# Nanobody design against Rickettsiales CutA

The target is the divalent-cation tolerance protein CutA from Rickettsiales.

Target sequence: MHNFSLIYVTCKNKNEANSIATILVEEKLVACANIINSVKSIYYYNNQIHYDNEVILILKTQSKLFDEVRLRILKIHSYESPCIVEIKISNGEKSFLDWIISSTSI

Starting nanobody, numbered sequentially along the chain: EVQLVESGGGLVQAGGSLRLSCAASGRTSGINISGWFRQAPGKERTFVARIYTKSGYTYYADSVKGRFTISRDNAKNTVYLQMNSLKPEDTAIYYCAARVKTEGIPDKVYWGQGTQVTVSS

Predicted structure:
Amino acid sequence: MHNFSLIYVTCKNKNEANSIATILVEEKLVACANIINSVKSIYYYNNQIHYDNEVILILKTQSKLFDEVRLRILKIHSYESPCIVEIKISNGEKSFLDWIISSTSI
Amino acid sequence: EVQLVESGGGLVQAGGSLRLSCAASGRTSGINISGWFRQAPGKERTFVARIYTKSGYTYYADSVKGRFTISRDNAKNTVYLQMNSLKPEDTAIYYCAARVKTEGIPDKVYWGQGTQVTVSS
């Protein structure tokens, strides 16, 4: 039985997102990555609202690999506490999900 | 094609150590991930450790973290599993596996025949 996940990651800029994505795909930790540039991030910190431009990295892999992917990202991400969250895939096109299996890990 | 041969298994008392070896032969230049798995009697094969050839990054199952170390000797095309502080729960057949990039077809995973590790109390 196979379960699948998207992994949602915010990155400082496109170069960081591209670097992380390339490493993870090359190491077969994820099947593919999508990079969404020009994201405005709004959050409350130190008693004020902050506005940042960031990049979203979306990774597609098997759920069993999430912890390994998370630990790998922590070794290369510029943020000390990056946003790395798992979004479970409830269903998908069979041939695409089969491709995720064949494209990742052992 | 790639052939994997495990060695170094045996009987050891709890608290002891063993080192497993996995020698790869054949078209080994395409190996990009190597790993160890184990199968206890009556149970499914489970992940133990893996090592990525290019980066040298290693990853471990929680049950062995801190006690087992995976390593690779590139010159010998051999992957090792150093097992310290062995427990009876570590008793299993240990299998070596490798993911190999192949020309014009999808990557393939090759498995060894396994080596028995028995930890007595």
């Amino acid at each position: 039985m196979h379960n699948f996940s998207l992994i949602y990651v915010t990155c400082k800029n496109k170069n960081e997102a591209n670097s992380i994505a390339t490493i993870l795909v090359e190491e077969k930790l994820v099947a593919c990555a999508n990079i969404i540039n020009s994201v405005k991030s709004i959050y409350y910190y130190n008693n004020q609202i902050h506005y940042d431009n960031e990049v979203i990295l979306i990774l597609k892999t098997q759920s069993k690999l999430f912890d390994e992917v998370r630990l790998r990202i922590l070794k290369i991400h510029s943020y000390e506490s990056p946003c790395i969250v798992e979004i479970k895939i409830s269903n998908g096109e069979k041939s695409f999900l089969d491709w995720i299996i064949s494209s990742t890990s052992i | 094609e790639v052939q994997l041969v495990e060695s170094g298994g045996g009987l050891v008392q709890a608290g002891g150590s063993l080192r497993l070896s996995c020698a790869a032969s054949g078209r080994t230049s395409g190996i990009n991930i190597s790993g160890w798995f184990r199968q206890a009697p009556g149970k499914e094969r489970t992940f133990v450790a893996r090592i990525y050839t290019k980066s040298g990054y290693t990853y471990y199952a929680d049950s062995v973290k801190g006690r087992f170390t995976i390593s690779r000797d590139n010159a010998k095309n051999t992957v090792y599993l150093q097992m310290n502080s062995l427990k009876p729960e570590d008793t299993a057949i240990y299998y070596c596996a490798a993911r190999v990039k192949t020309e014009g077809i999808p990557d393939k995973v090759y498995w060894g025949q396994g080596t028995q590790v028995t930890v007595s109390s």

All structures and binding outcomes here come from computed predictions, and none is measured.

## The loops facing Glu26, Glu27 and Ile106

Problem: Binder Arg50 forms a salt bridge with target Glu68 and a hydrogen bond with Ser105, while binder Ser55 hydrogen-bonds to target Glu27. What do Arg50Ser and Ser55Met do?

Solution: The variant ranks far worse than the starting design and has no reliable pose. Serine lacks arginine's reach and charge, and methionine has no hydroxyl, so either loss could matter.

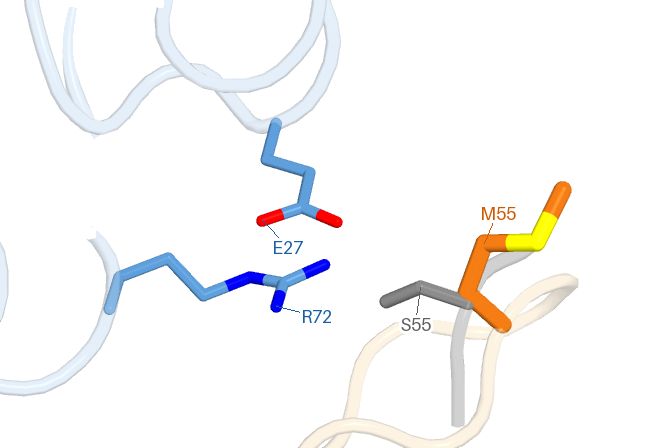
Ser55Met near target Glu27 and Arg72, overlaid on the earlier pose, with the old side chain gray, the new one orange and target residues blue. Each close-up shows one of several predicted models, with close polar atoms joined by dashes; the text goes by what most predictions agree on, which may be fewer bonds.

Problem: Binder Lys101 sits near the like-charged target Lys28, and binder Val109 grazes target Ile106. How do Lys101Arg and Val109Ile fare?

Solution: They are predicted to be tolerated, and the start remains the running best. Arg101 finds no stable contact, while the larger Ile109 rests against target Ile106.

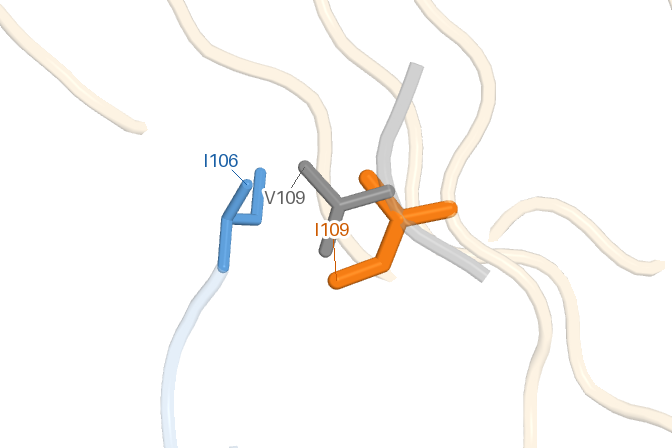
Val109Ile beside target Ile106.

Problem: Binder Lys54 pairs with target Glu26, and binder Ile105 has no lasting contact. What follows from Lys54Leu and Ile105Pro?

Solution: Predicted affinity decreases, and the pose is uncertain. Leucine cannot form the salt bridge, a plausible cause that this step does not isolate.

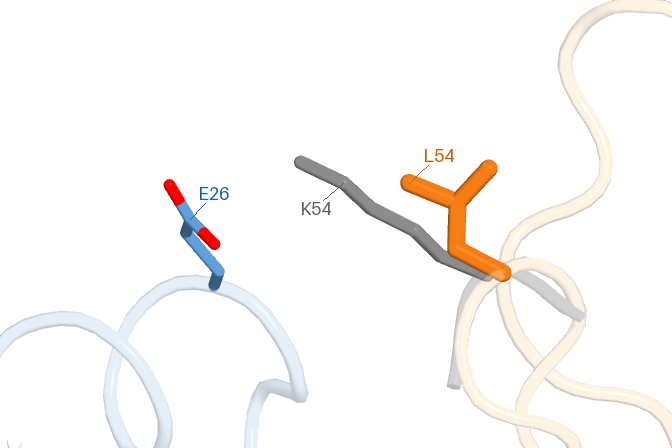
Lys54Leu near target Glu26, overlaid on the earlier pose.

## Around Glu68, Arg72 and Lys28

Problem: Binder Arg50 bridges to target Glu68, and binder Tyr59 lies against target Glu68 and Leu71. Can Arg50His and Tyr59His fill these roles?

Solution: The variant is predicted to bind much more weakly, with no dependable pose. Histidine is shorter than either residue and mostly neutral, which probably leaves Glu68 poorly partnered.

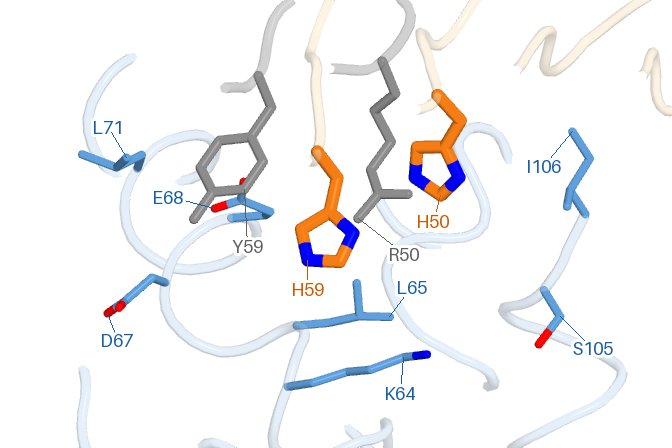
Arg50His and Tyr59His with target Leu65, Glu68, Leu71 and Ile106.

Problem: Binder Tyr57 leans on target Arg72, and binder Asp107 forms a salt bridge with target Lys28. What about Tyr57Asn with Asp107Leu?

Solution: The pair is predicted to be highly damaging, and no clear pose emerges. An aromatic surface and a complementary charge disappear together, so the blame cannot be divided.

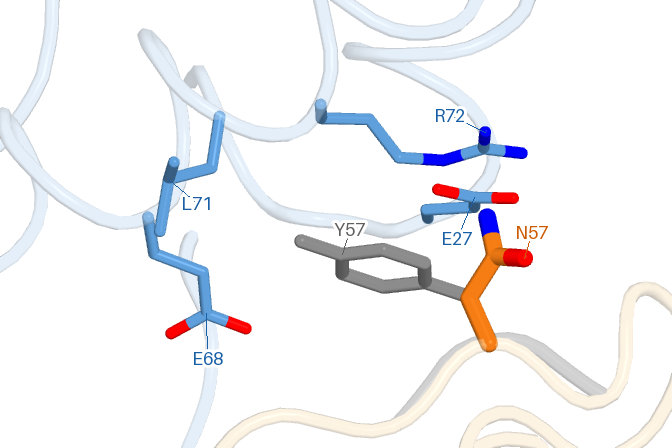
Tyr57Asn near target Glu68 and Arg72, overlaid on the earlier pose.

Problem: Binder Arg50 and Tyr59 both meet target Glu68. How does Arg50Phe perform alongside Tyr59His?

Solution: It ranks far worse, without a settled pose. Phenylalanine offers bulk but none of arginine's polar bonds, although Tyr59His could also be responsible.

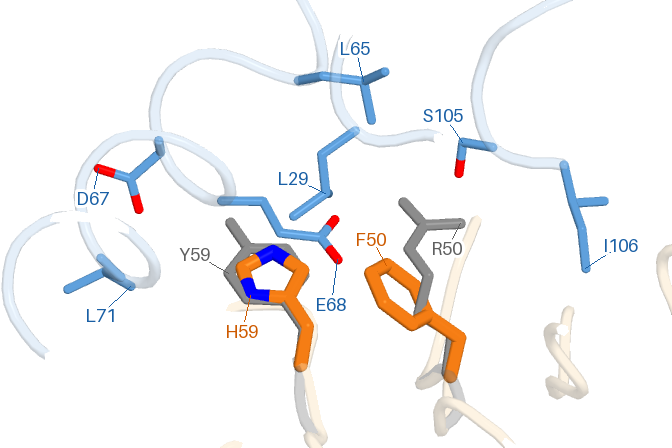
Arg50Phe and Tyr59His near target Glu68, Leu71 and Ile106, overlaid on the earlier pose.

Problem: Binder Ser55, Tyr57 and Asp107 contact target Glu27, Arg72 and Lys28, respectively. What happens with Ser55Tyr, Tyr57Asp and Asp107Trp?

Solution: Predicted affinity decreases sharply, and the placement is unreliable. Large rings may crowd sites that held small polar groups, and both the Tyr57 ring and the charge facing Lys28 are gone.

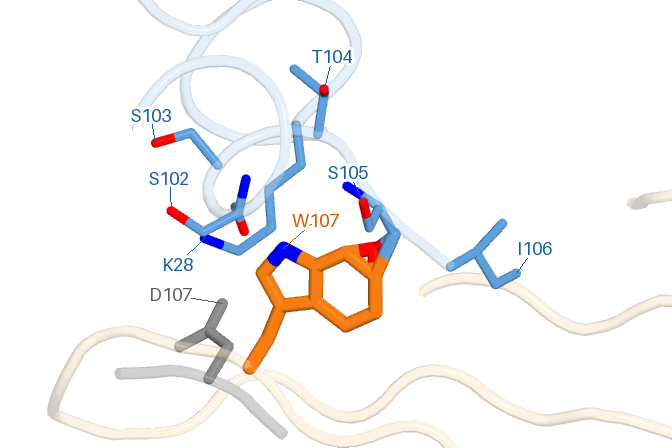
Asp107Trp with target Lys28 and the stretch from Ser102 to Ile106.

## The CDR2 face

Problem: Binder Lys54 pairs with target Glu26, Ser55 bonds to Glu27, and Tyr59 covers Glu68 and Leu71. Where do Lys54Leu, Ser55Thr and Tyr59Leu lead?

Solution: The combination ranks worse, and its pose is doubtful. It shares Lys54Leu with an earlier weakened variant, which casts suspicion on the lost salt bridge.

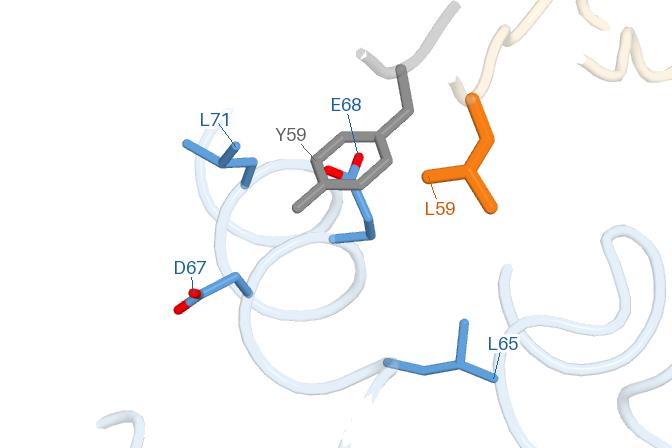
Tyr59Leu with target Leu65, Asp67, Glu68 and Leu71.

Problem: Binder Thr53 has no regular contact, Lys54 pairs with target Glu26, and Val109 brushes target Ile106. What is the effect of Thr53Val, Lys54Leu and Val109Ile?

Solution: They are predicted to weaken binding and give no trustworthy pose. Val109Ile appeared in a tolerated pair, so the recurring Lys54Leu is the likelier cause, though Thr53Val is not excluded.

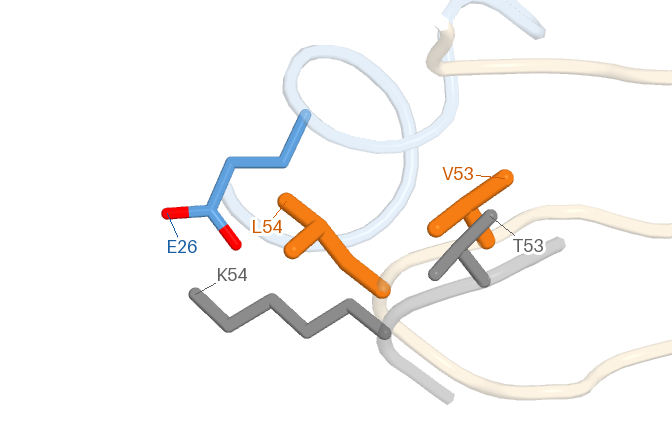
Lys54Leu and Thr53Val near target Glu26.

Problem: Binder Ser55 hydrogen-bonds to target Glu27, while binder Ile105 lacks a consistent partner. What do Ser55Thr and Ile105Leu change?

Solution: The ranking stays about level, and the pair is not kept. Threonine's hydroxyl preserves the bond to Glu27, and Leu105 remains unengaged.

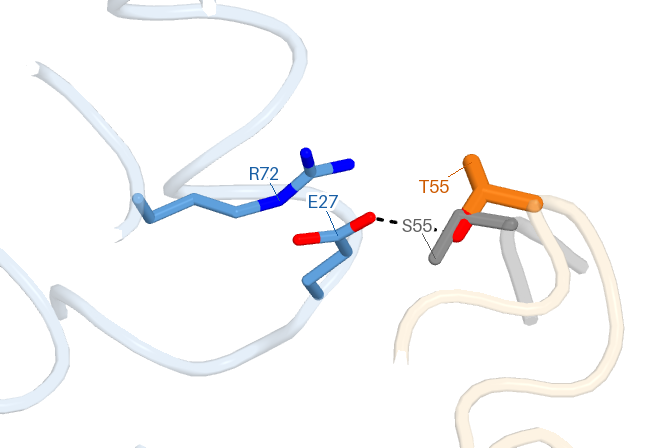
Ser55Thr with target Glu27 and Arg72.

Problem: Binder Tyr57 rests on target Arg72, and binder Tyr59 on target Glu68 and Leu71. How are Tyr57Asp and Tyr59Glu received?

Solution: Much weaker binding is predicted, with no convincing pose. Both rings are lost, and the new acids may be repelled by target Glu27, Asp67 and Glu68.

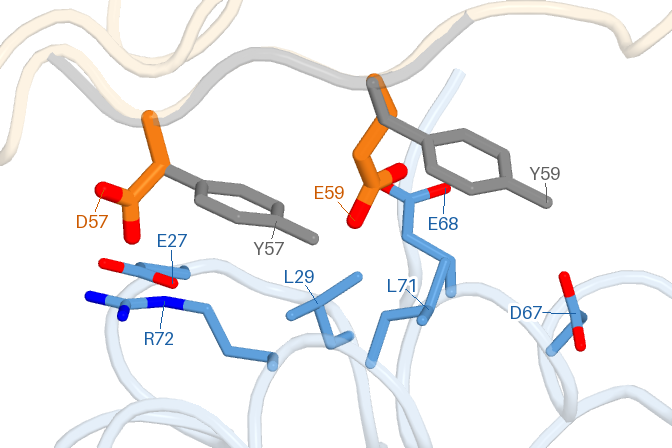
Tyr57Asp and Tyr59Glu near target Glu27, Asp67, Glu68 and Arg72, overlaid on the earlier pose.

Problem: Binder Ser55 meets target Glu27, Tyr59 meets Glu68 and Leu71, and Asp107 meets Lys28. What comes of Ser55Ile, Tyr59Asn and Asp107Leu?

Solution: This variant ranks far worse and cannot be placed reliably. Losing the hydroxyl, the ring or the salt bridge could each contribute.

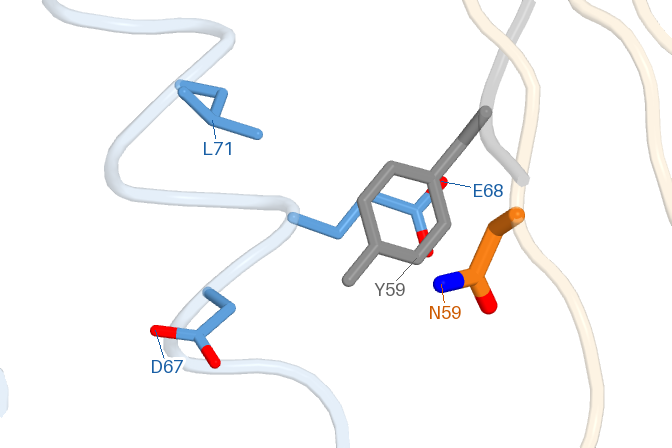
Tyr59Asn with target Asp67, Glu68 and Leu71.

## CDR3 and its CDR2 neighbors

Problem: Binder Arg99 lies against target Lys28 and hydrogen-bonds to the target backbone at Ser102, Thr104 and Ser105. Binder Lys101 is also near Lys28. What do Arg99Asn and Lys101Arg do?

Solution: They are predicted to strengthen binding, and this design becomes the running best. Asn99 hydrogen-bonds to target Lys28, while Arg101 lies along Lys28 and bonds to the Glu26 backbone. Binder Asp107 and Val109 gain packing against target Lys28 and Ile106, though Arg50 loses its bond to Ser105 and Ala97 leaves Ile106.

Removing a positive charge beside Lys28 may ease repulsion. Lys101Arg brought no gain when paired with Val109Ile, so Arg99Asn or the combination probably matters.

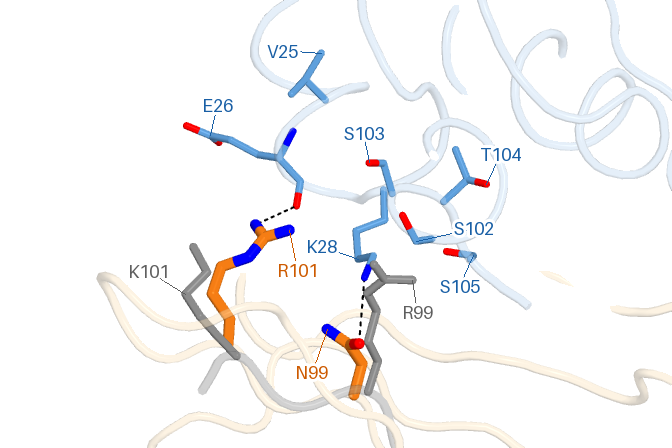
Arg99Asn and Lys101Arg with target Glu26, Lys28 and Ser102 to Ser105.

Problem: In the running best, binder Ser55 still bonds to target Glu27, and binder Ile105 has no firm contact. How do Ser55Thr and Ile105Pro compare?

Solution: Predicted affinity is essentially unchanged, so the running best stays. Thr55 keeps the hydrogen bond, and Pro105 settles against target Trp99, Ser102 and Ser103. Binder Lys54, Asn99 and Arg101 gain contacts with target Glu26, Ile106 and Val25, respectively. Why these additions bring no benefit is unclear.

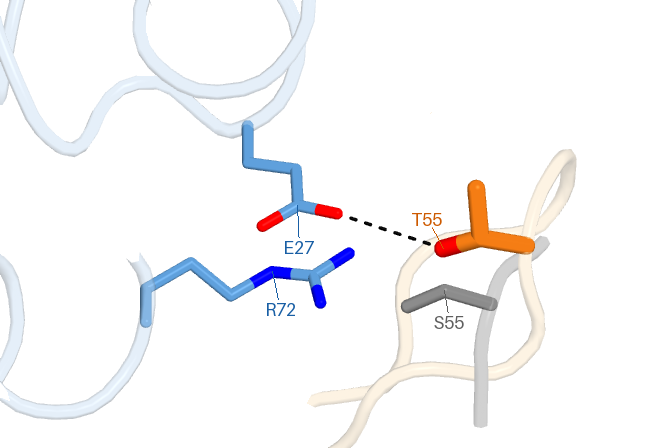
Ser55Thr beside target Glu27 and Arg72.

Problem: Binder Tyr59 now hydrogen-bonds to target Asp67 as well as covering Glu68 and Leu71, with binder Ser55 and Ile105 as before. What if Tyr59Leu joins Ser55Thr and Ile105Pro?

Solution: The design ranks better, and all three mutations enter the running best. Thr55 and Pro105 make the same contacts as in the previous step, Leu59 lies against target Glu68, and the pose shifts. Binder Arg50 trades its Glu68 salt bridge for hydrogen bonds to the target backbone at Glu27, Lys28 and Thr104. Binder Tyr52 and Asn99 lose their hydrogen bonds to Glu68 and Lys28.

Only Tyr59Leu separates this variant from the previous one, so it earns the credit in this background. A smaller side chain that is still hydrophobic may let the nanobody reseat.

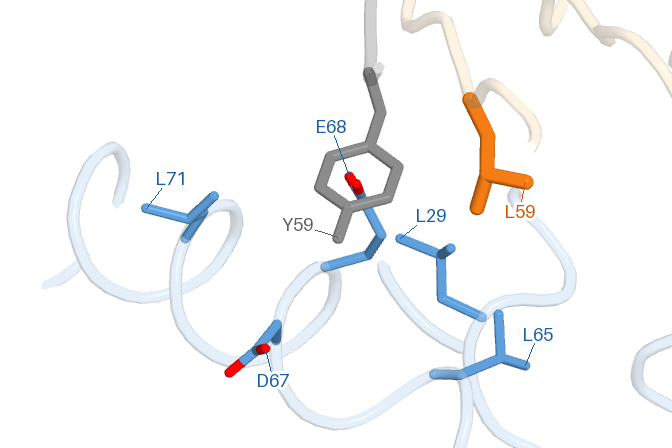
Tyr59Leu among target Leu29, Leu65, Asp67, Glu68 and Leu71.

Problem: Binder Lys54 now only skims target Glu26, Leu59 rests on Glu68, and Pro106 grazes Ser102. What results from Lys54Asp, Leu59Arg and Pro106Val?

Solution: The set is predicted to be severely damaging. Arg59 does form a salt bridge with target Glu68, but Asp54 has no stable partner and Val106 only brushes target Trp99 and Ser102. Despite some new contacts elsewhere, binder Arg50 loses its bonds to Lys28 and Thr104, and Tyr57 leaves target Leu29. That rearrangement, or an acid near Glu26, may outweigh the new bridge.

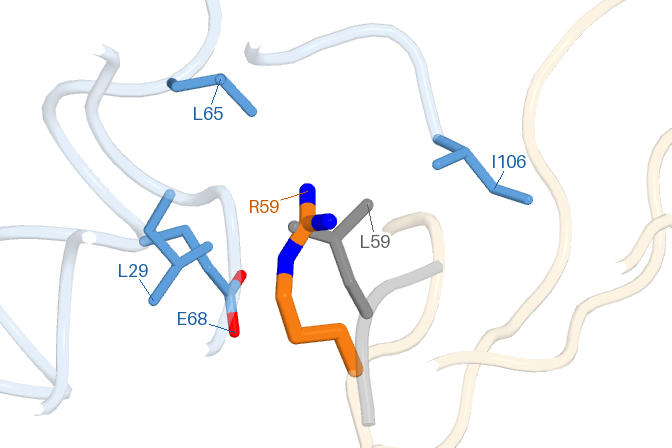
Leu59Arg with target Leu29, Leu65, Glu68 and Ile106.

Problem: Binder Asn32 lightly touches target Glu26, Leu59 rests on Glu68, and Asp107 pairs with Lys28. How do Asn32Ser, Leu59Asp and Asp107Tyr fare?

Solution: Predicted affinity decreases steeply, and the pose is unresolved. Asp59 would face the like-charged Glu68, and Tyr107 cannot replace the salt bridge, so either may contribute.

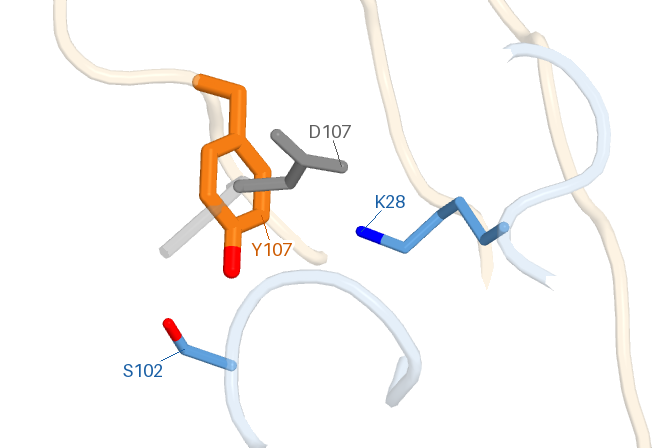
Asp107Tyr near target Lys28 and Ser102, overlaid on the earlier pose.

## What the target wants

The best design carries Ser55Thr, Tyr59Leu, Arg99Asn, Lys101Arg and Ile105Pro. It ranks far better than the start, with moderate confidence in its predicted interface.

Final sequence: EVQLVESGGGLVQAGGSLRLSCAASGRTSGINISGWFRQAPGKERTFVARIYTKTGYTLYADSVKGRFTISRDNAKNTVYLQMNSLKPEDTAIYYCAANVRTEGPPDKVYWGQGTQVTVSS

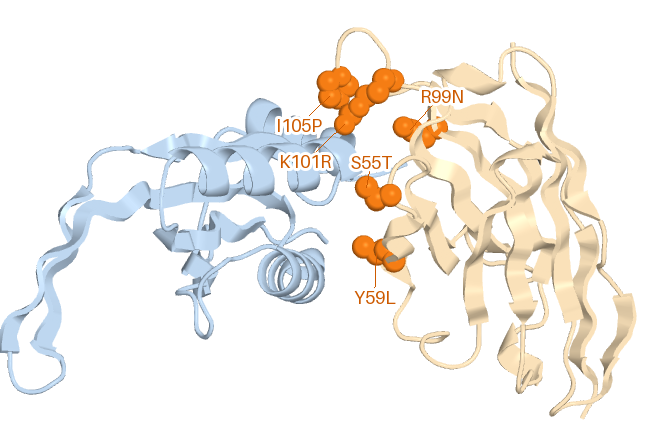
The final complex, with the target pale blue, the binder pale orange and side chains that differ from the start as orange spheres.

Around target Lys28, the predictions favor an acidic binder Asp107, with neutral Asn99 and a long Arg101 that reaches the target backbone. Binder Arg50 supplies further backbone hydrogen bonds, while Ile33, Phe37 and Val109 give target Ile106 hydrophobic company. Pro105 fits against target Trp99, though it shows no benefit of its own.

Along the acidic patch, the predictions favor lysine at binder position 54, a small hydroxyl side chain at 55, tyrosine at 57 and leucine at 59. In the final pose, binder Tyr52 lies against target Glu26 and Glu27, and framework Lys65 pairs with Glu68.

They disfavor replacing binder Arg50, Lys54, Tyr57 or Asp107, putting large or hydrophobic residues at 55, and putting acids at 54, 57 or 59. These warnings come from combined mutations, so each position's share remains uncertain.